# Designing a minibinder against the cubilin CUB domain

A phenylalanine projects from a loop of the target, a CUB domain of human cubilin. Nearby lie a tyrosine-proline pair, a histidine and several charged side chains, all facing an 88-residue helical minibinder. Every structure and every effect on binding described here is computed, not measured.

Target sequence: CGSNFTGPSGYIISPNYPKQYDNNMNCTYVIEANPLSVVLLTFVSFHLEARSAVTGSCVNDGVHIIRGYSVMSTPFATVCGDEMPAPLTIAGPVLLNFYSNEQITDFGFKFSYRII

Starting binder: GRLLSEAEQREDYRAGKRFFKRLSDLLYSQEEYEALSEEERARYDRHYERIIRAAKRLMRRLREERASPARVARAAERFVEAAARLLQ

This is the structural model for those sequences.
């Protein structure tokens, strides 16, 4: 699952959106933009399994937000939970990696992006 | 929360799961959603977000008051009916 986006703006939705996403997902979404441009990422809807109560990290379900094209790069940010994240501005191409584990699912996400 | 036995905690989880499944059944499939116009999707998104958040608040409230399974089921049924009207 996942897709590449080349337009100046668009929407990115989780699998099955607006219904709940499935377990064991690993989806990659790429917003293609040159390194000199800026991507404004806003969250229209965001409902994922909460971060670990023990570590505070998104170990269950989450979205890694990565500057660049490689899922192996250190994320710029990682988001999860049920609170709407604040808008982000990110230079260059942006890769979003959505993952879910075998346990709790939720209603997922809809992101809006715009290259500014 | 802490006052519930382990068996009660499992039943609360299952009741919540049944509720959110019924709510999910009201929602458009992804295919149906993508077939909507941009204006229709924007309208749907607004109602959708309110409904999801309200549903989560309802379940949290019922859990905190240790509502019976029957009370949870009735509240869920009424909520789903109201949500269906808003999503039309």
């Amino acid at each position: 699952c996942g897709s590449n986006f080349t337009g100046p703006s668009g929407y990115i939705i989780s699998p099955n959106y607006p219904k709940q996403y499935d377990n064991n997902m690993n989806c990659t979404y790429v917003i293609e933009a040159n390194p000199l441009s800026v991507v404004l990422l806003t969250f229209v809807s965001f409902h994922l399994e909460a971060r670990s109560a023990v570590t505070g990290s998104c170990v269950n379900d989450g979205v890694h937000i990565i500057r660049g094209y490689s899922v192996m790069s250190t994320p710029f940010a990682t988001v999860c939970g049920d609170e709407m994240p604040a808008p982000l501005t990110i230079a260059g191409p942006v890769l979003l990696n959505f993952y879910s584990n075998e346990q709790i699912t939720d209603f997922g996400f809809k992101f809006s992006y715009r290259i500014i | 929360g802490r006052l519930l036995s382990e068996a009660e905690q499992r039943e609360d989880y299952r009741a919540g799961k049944r509720f959110f499944k019924r709510l999910s059944d009201l929602l458009y499939s992804q295919e149906e959603y993508e077939a909507l116009s941009e204006e229709e999707r924007a309208r749907y998104d607004r109602h959708y977000e309110r409904i999801i958040r309200a549903a989560k608040r309802l379940m949290r409230r019922l859990r905190e008051e240790r509502a019976s399974p029957a009370r949870v089921a009735r509240a869920a049924e009424r909520f789903v009916e109201a949500a269906a009207r808003l999503l039309q």

Edits always refer to the binder. Each variant is made from, and compared with, the baseline, the best design so far.

## 1. What does p.Ile52Met do in helix 3?

The modelled interface deteriorates. Ile52 rests against target His47 and Phe107, whereas methionine keeps only Phe107. The branched side chain probably fills the space between the rings better. The edit is dropped.

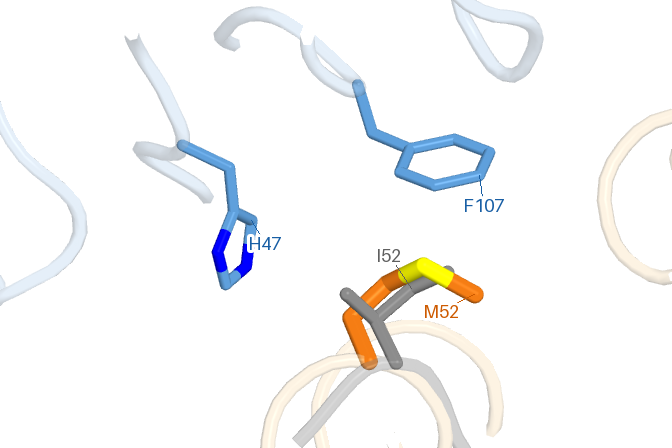
p.Ile52Met beside target His47 and Phe107, with the old side chain gray, the new one orange and target residues blue. Each close-up shows one of several predicted models, with close polar atoms joined by dashes; the description keeps to bonds found in a majority of the models.

## 2. How do p.Tyr33Lys and p.Glu49Tyr fare together?

They bring a large predicted loss and are discarded. No reliable binding arrangement emerges. In the baseline, Tyr33 in helix 2 hydrogen-bonds to target Lys110, which a lysine might repel. Glu49 in helix 3 bonds to target Ser45 and His47, where tyrosine may be too bulky. Either edit could be responsible.

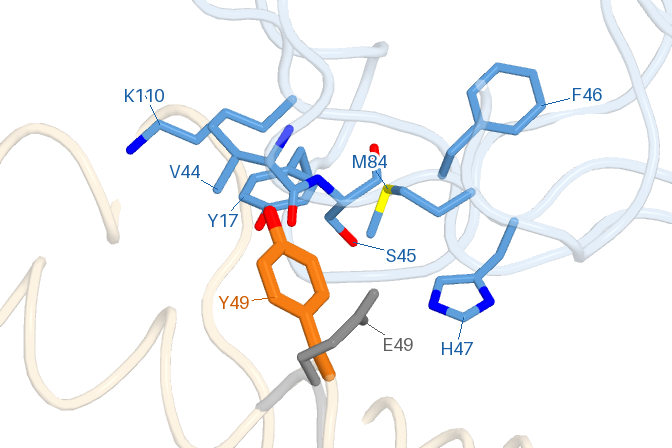
p.Glu49Tyr near target Ser45 and His47, with the variant laid onto the earlier pose.

## 3. What follows from p.Gln30Ala in helix 2?

This variant is expected to be a weaker binder, so Gln30 stays. Glutamine lies against target Ile13 and Asn16 and hydrogen-bonds to the latter's backbone. Alanine, short and nonpolar, retains only the contact with Asn16.

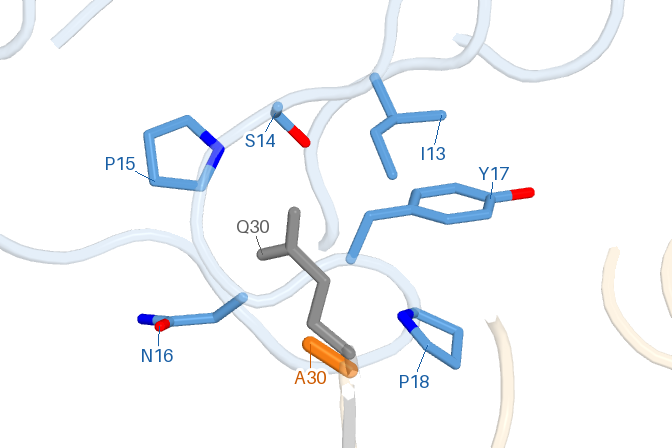
p.Gln30Ala beside target Ile13 and Asn16.

## 4. What happens with p.Glu49Asp and p.Lys56Ser in helix 3?

The modelled interface deteriorates sharply, and neither is kept. The shorter Asp49 bonds to target His47 but no longer to Ser45. Ser56 gives up lysine's salt bridges with target Asp82 and Asp106, although binder Arg60 now pairs with Asp82. Lost reach may matter at both positions.

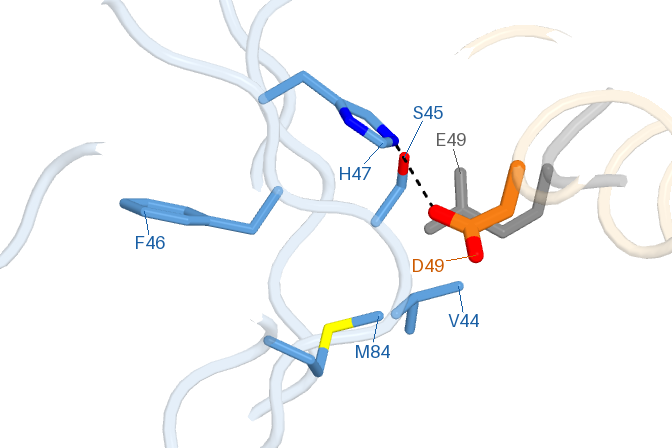
p.Glu49Asp beside target Ser45 and His47.

## 5. What comes of p.Ser29Ala and p.Lys56Ile?

A large predicted loss rules them out. Loop residue 29 only grazes the target in either form. Ile56 touches target Asp82 but can neither hydrogen-bond nor pair with acids, and the binder shifts. That makes position 56 the likelier cause.

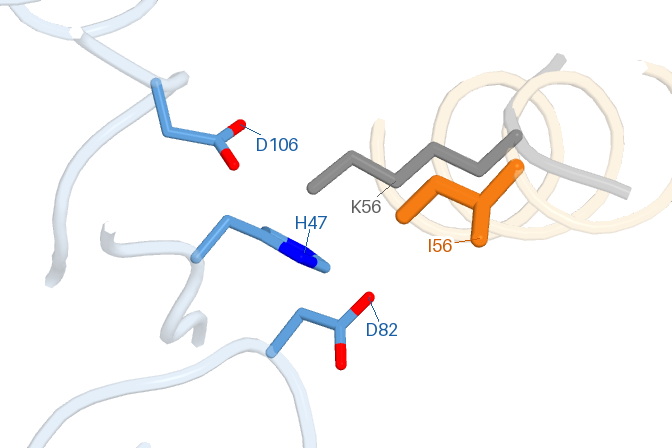
p.Lys56Ile near target His47, Asp82 and Asp106.

## 6. How does the binder respond to p.Leu23Ser, p.Asp45Arg and p.Ile52Ala?

It is expected to be a much weaker binder, and the baseline stands. The model cannot place it confidently. Arginine reverses the charge that paired binder Asp45 with target Lys110, while the other edits remove hydrophobic bulk near target Phe107. Their effects cannot be separated.

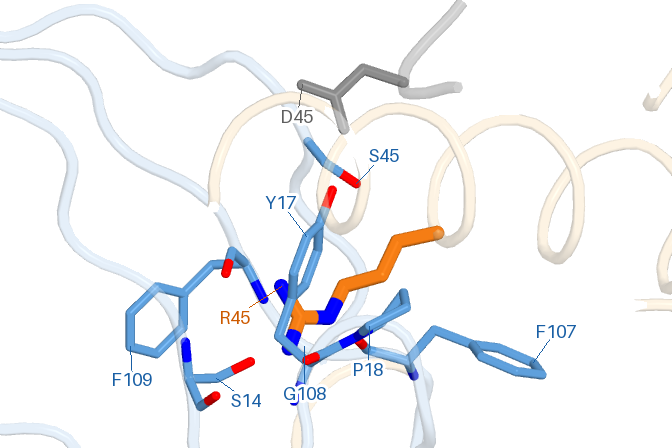
p.Asp45Arg near target Tyr17, Pro18 and Phe107, with the variant laid onto the earlier pose.

## 7. What is the effect of p.Tyr13Leu, p.Phe20Arg and p.Glu34Leu?

Predicted binding is essentially unchanged, and none is adopted. In helix 1, Leu13 loses a faint contact with target Ile104, and Arg20 leaves target Phe107. In helix 2, Leu34 loosens from target Ile13. Binder Gln30 gains bonds to the backbone of target Ser14 and Tyr17, perhaps compensating.

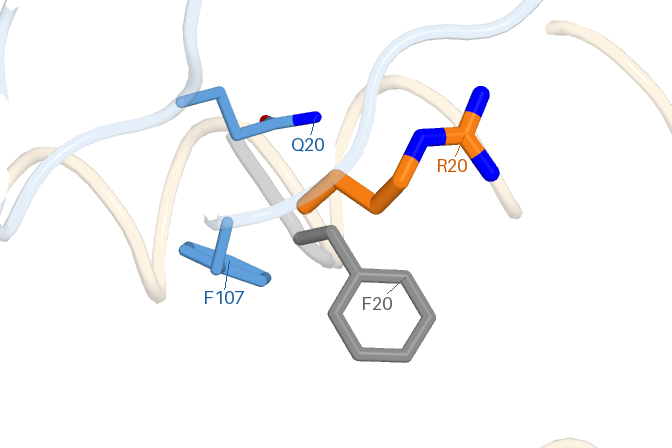
p.Phe20Arg near target Gln20 and Phe107.

## 8. Where do p.Phe20Ser and p.Gln30Trp lead?

They lead to a large predicted loss and are set aside. No dependable pose is found. Serine removes a ring from beside target Phe107, and tryptophan may crowd the loop around target Asn16, where glutamine fits.

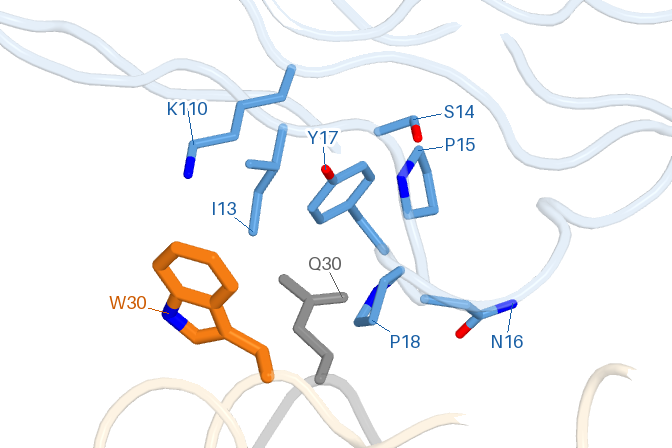
p.Gln30Trp near target Ile13, Asn16 and Tyr17.

## 9. What do p.Tyr28Leu and p.Ala42Glu change?

The modelled interface improves, and both enter the baseline. Loop residue 28 skims target Pro18 and Lys19 before and after, while Glu42 in helix 3 just reaches target Tyr11. These faint contacts do not explain the gain.

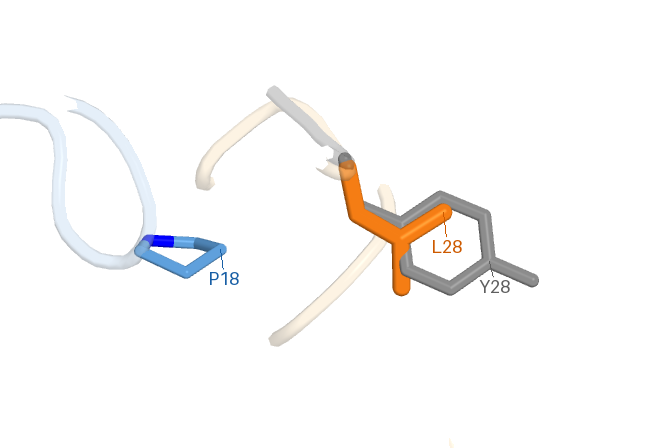
p.Tyr28Leu near target Pro18.

## 10. How do p.Phe20Tyr, p.Ser24Leu and p.Gln30Asp combine?

The variant is expected to be a far weaker binder and is abandoned. Tyr20 and Leu24 still meet target Phe107, but the binder moves and its Leu27 loses target Lys19 and Phe107. Asp30 makes no lasting contact. Like alanine, it may be too short, though this edit is not isolated.

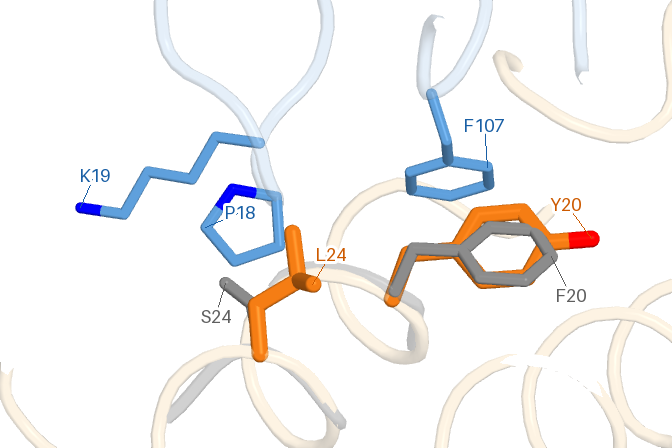
p.Ser24Leu and p.Phe20Tyr near target Lys19 and Phe107, with the old binder laid onto the new pose.

## 11. What results from p.Asp45Ile and p.Ile52Trp in helix 3?

A large predicted loss results, leaving the baseline in place. The binder's position becomes uncertain. Isoleucine cannot reproduce aspartate's bonds to target Tyr17 and Lys110, and tryptophan may overfill the space between target His47 and Phe107.

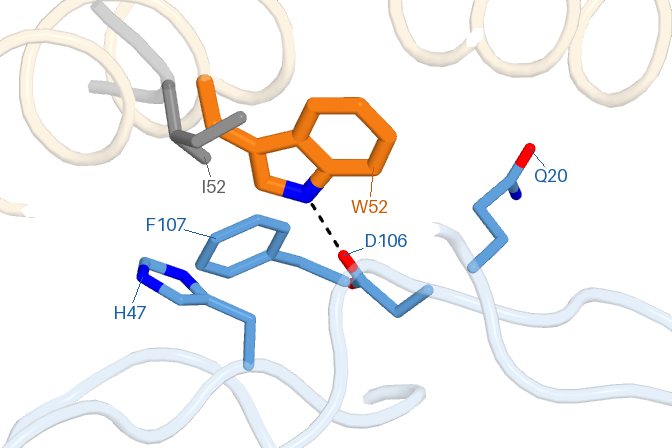
p.Ile52Trp near target His47 and Phe107.

## 12. What about p.Asp25Leu and p.Tyr33Met?

The modelled interface deteriorates greatly, so both are dropped. Asp25 in helix 1 has only a marginal contact with target Lys19 to lose. Met33 keeps target Pro18 but loses the packing on Tyr17 and the hydrogen bond to Lys110, suggesting that tyrosine's ring and hydroxyl matter.

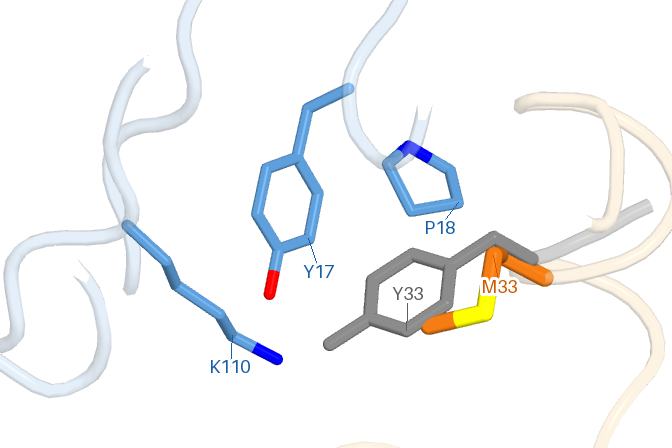
p.Tyr33Met beside target Tyr17, Pro18 and Lys110.

## 13. What does p.Phe20Arg do alone?

Predicted binding holds level, and Phe20 remains. This time arginine lies against target Phe107 as well as Gln20. Its long side chain apparently can stand in for the ring.

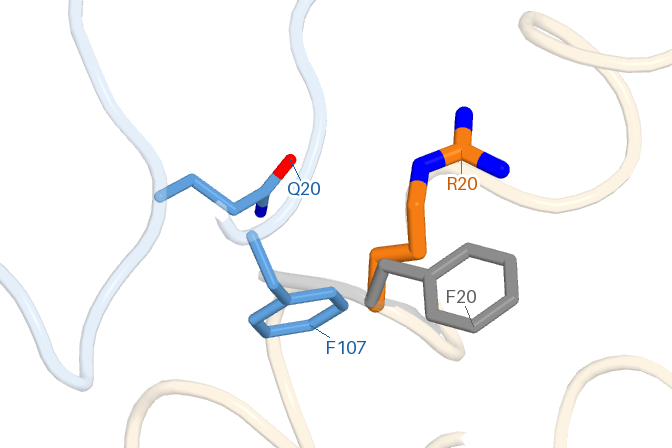
p.Phe20Arg beside target Gln20 and Phe107.

## 14. How does p.Lys56His fare?

It gives a predicted gain and joins the baseline. Lysine's salt bridges and its bond to target His47 give way to hydrogen bonds with target Asp82 and Asp106. Binder Leu23 also settles against target Phe107. Well-placed hydrogen-bond donors, which serine and isoleucine do not supply here, seem to count for more than full charge.

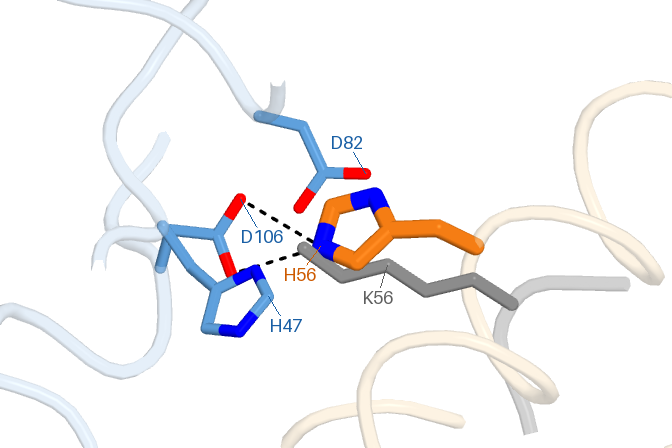
p.Lys56His near target His47, Asp82 and Asp106.

## 15. What happens with p.Ser24Glu in helix 1?

The modelled interface is no better or worse, so Ser24 stays. Glutamate keeps the bond to target Gln20's backbone and lies along target Lys19 without forming a salt bridge. It loses the contact with target Phe107 and the bond from its own backbone to Lys19.

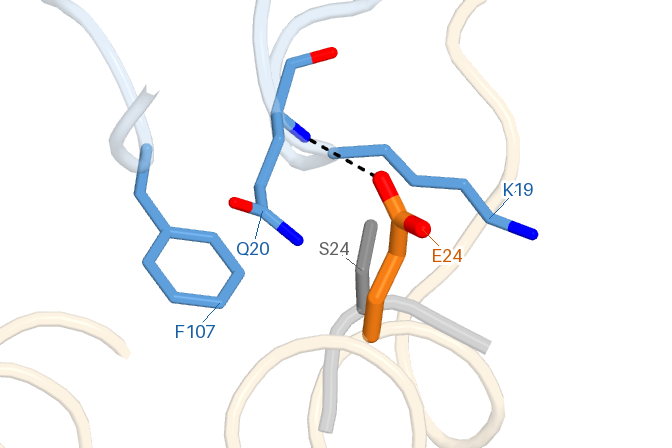
p.Ser24Glu near target Lys19, Gln20 and Phe107.

## 16. What does p.Glu34Leu do alone?

Expected binding is about the same, and the baseline is retained. Leucine only brushes target Ile13, where glutamate packs. Binder Gln30 trades its bond to the backbone of target Asn16 for bonds to that of Ser14 and Tyr17, with no net benefit.

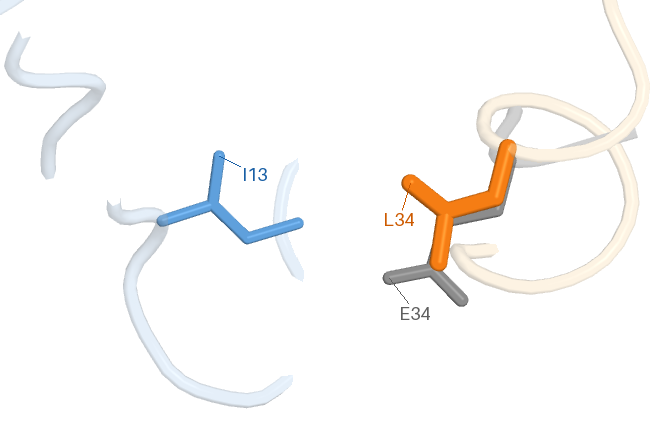
p.Glu34Leu near target Ile13.

## 17. What follows from p.Lys17Ile, p.Glu34Leu and p.Tyr48Arg?

This variant is expected to be a stronger binder, and all three edits carry forward. In helix 3, Arg48 preserves tyrosine's packing on target Tyr17 and Pro18 and its bonds to the backbone of Pro18 and Phe107. It adds hydrogen bonds to target Tyr17 and Ser45.

Binder position 17 makes no steady contact, and p.Glu34Leu alone is neutral. Arginine, with its several donors, is thus the probable source of the gain, though it is not tested singly.

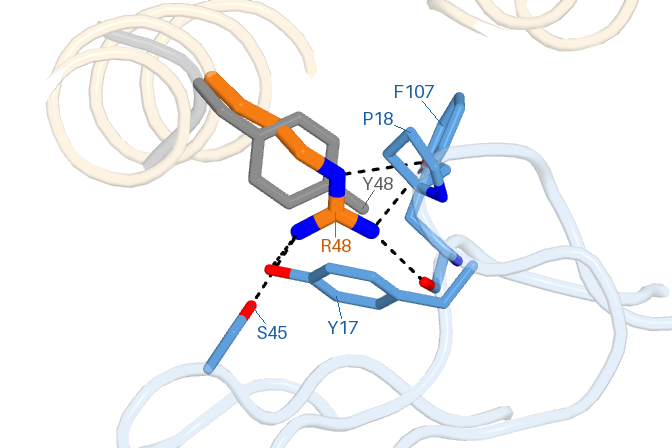
p.Tyr48Arg among target Tyr17, Pro18, Ser45 and Phe107.

## 18. How do p.Leu27Asp and p.Arg48Leu perform?

They produce a predicted loss and are not kept. Loop residue Asp27 holds target Pro18 and Lys19 but loses Phe107, a poor partner for an acid. Leu48 touches only target Pro18 and forfeits all of arginine's hydrogen bonds. Both edits plausibly contribute.

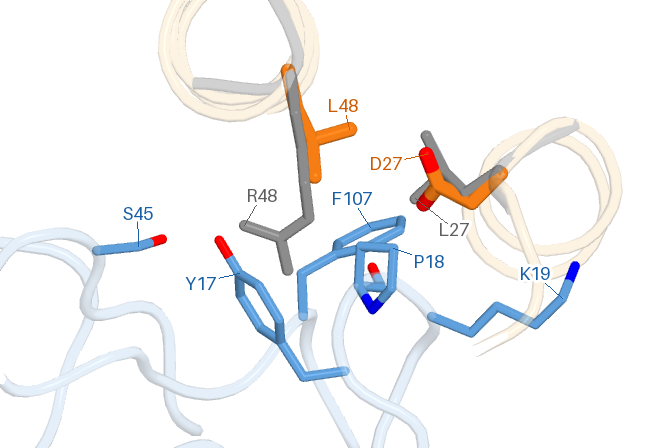
p.Leu27Asp and p.Arg48Leu near target Tyr17, Pro18, Lys19 and Phe107.

## 19. What comes of p.Tyr13Arg and p.Glu42Arg?

Predicted binding hardly moves, and the baseline stands. Arg13 still meets target Ile104 and adds a hydrogen bond to target Gln103, while Arg42 loses a glancing contact with target Tyr11. Both positions appear peripheral.

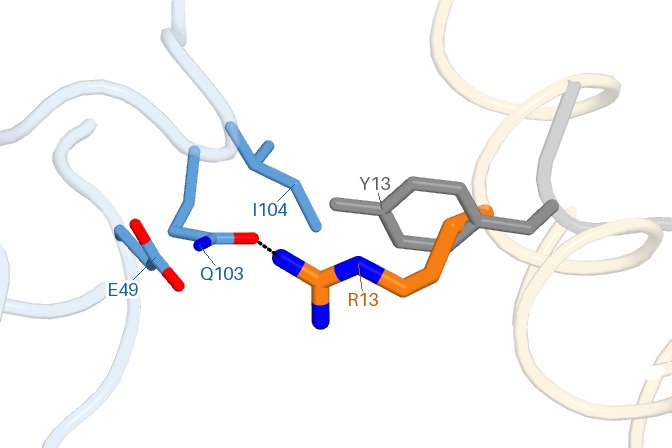
p.Tyr13Arg near target Gln103 and Ile104.

## The resulting design

Variant 17 is the best overall, carrying p.Lys17Ile, p.Tyr28Leu, p.Glu34Leu, p.Ala42Glu, p.Tyr48Arg and p.Lys56His. It shows a large predicted gain over the start, and its interface is modelled with confidence.

Final binder: GRLLSEAEQREDYRAGIRFFKRLSDLLLSQEEYLALSEEERERYDRHRERIIRAAHRLMRRLREERASPARVARAAERFVEAAARLLQ

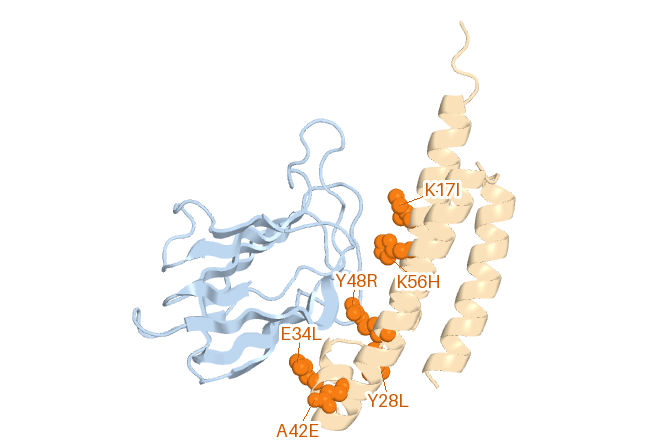
The final complex, with the target pale blue, the binder pale orange and side chains that differ from the start as orange spheres.

## What this target wants

The predictions favor nonpolar packing around target Phe107, chiefly from binder Leu27 and the branched Ile52, surrounded by well-placed polar groups. Position 48 suits a long donor such as arginine, reaching target Tyr17, Ser45 and nearby backbone. Position 56 suits a donor to target Asp82 and Asp106, with histidine ahead of lysine.

They also favor keeping binder Gln30 against the loop around target Asn16, Tyr33 and Asp45 facing target Lys110, and Glu49 spanning target Ser45 and His47. Binder positions 13, 20, 24, 34 and 42 tolerate some change.

The modelled results argue against shortening Gln30 or swapping Ile52 for methionine. Less certainly, because the edits come in groups, they argue against positive charge near target Lys110, bulky rings at binder positions 30, 49 and 52, and nonpolar replacements at 33, 45, 48 and 56.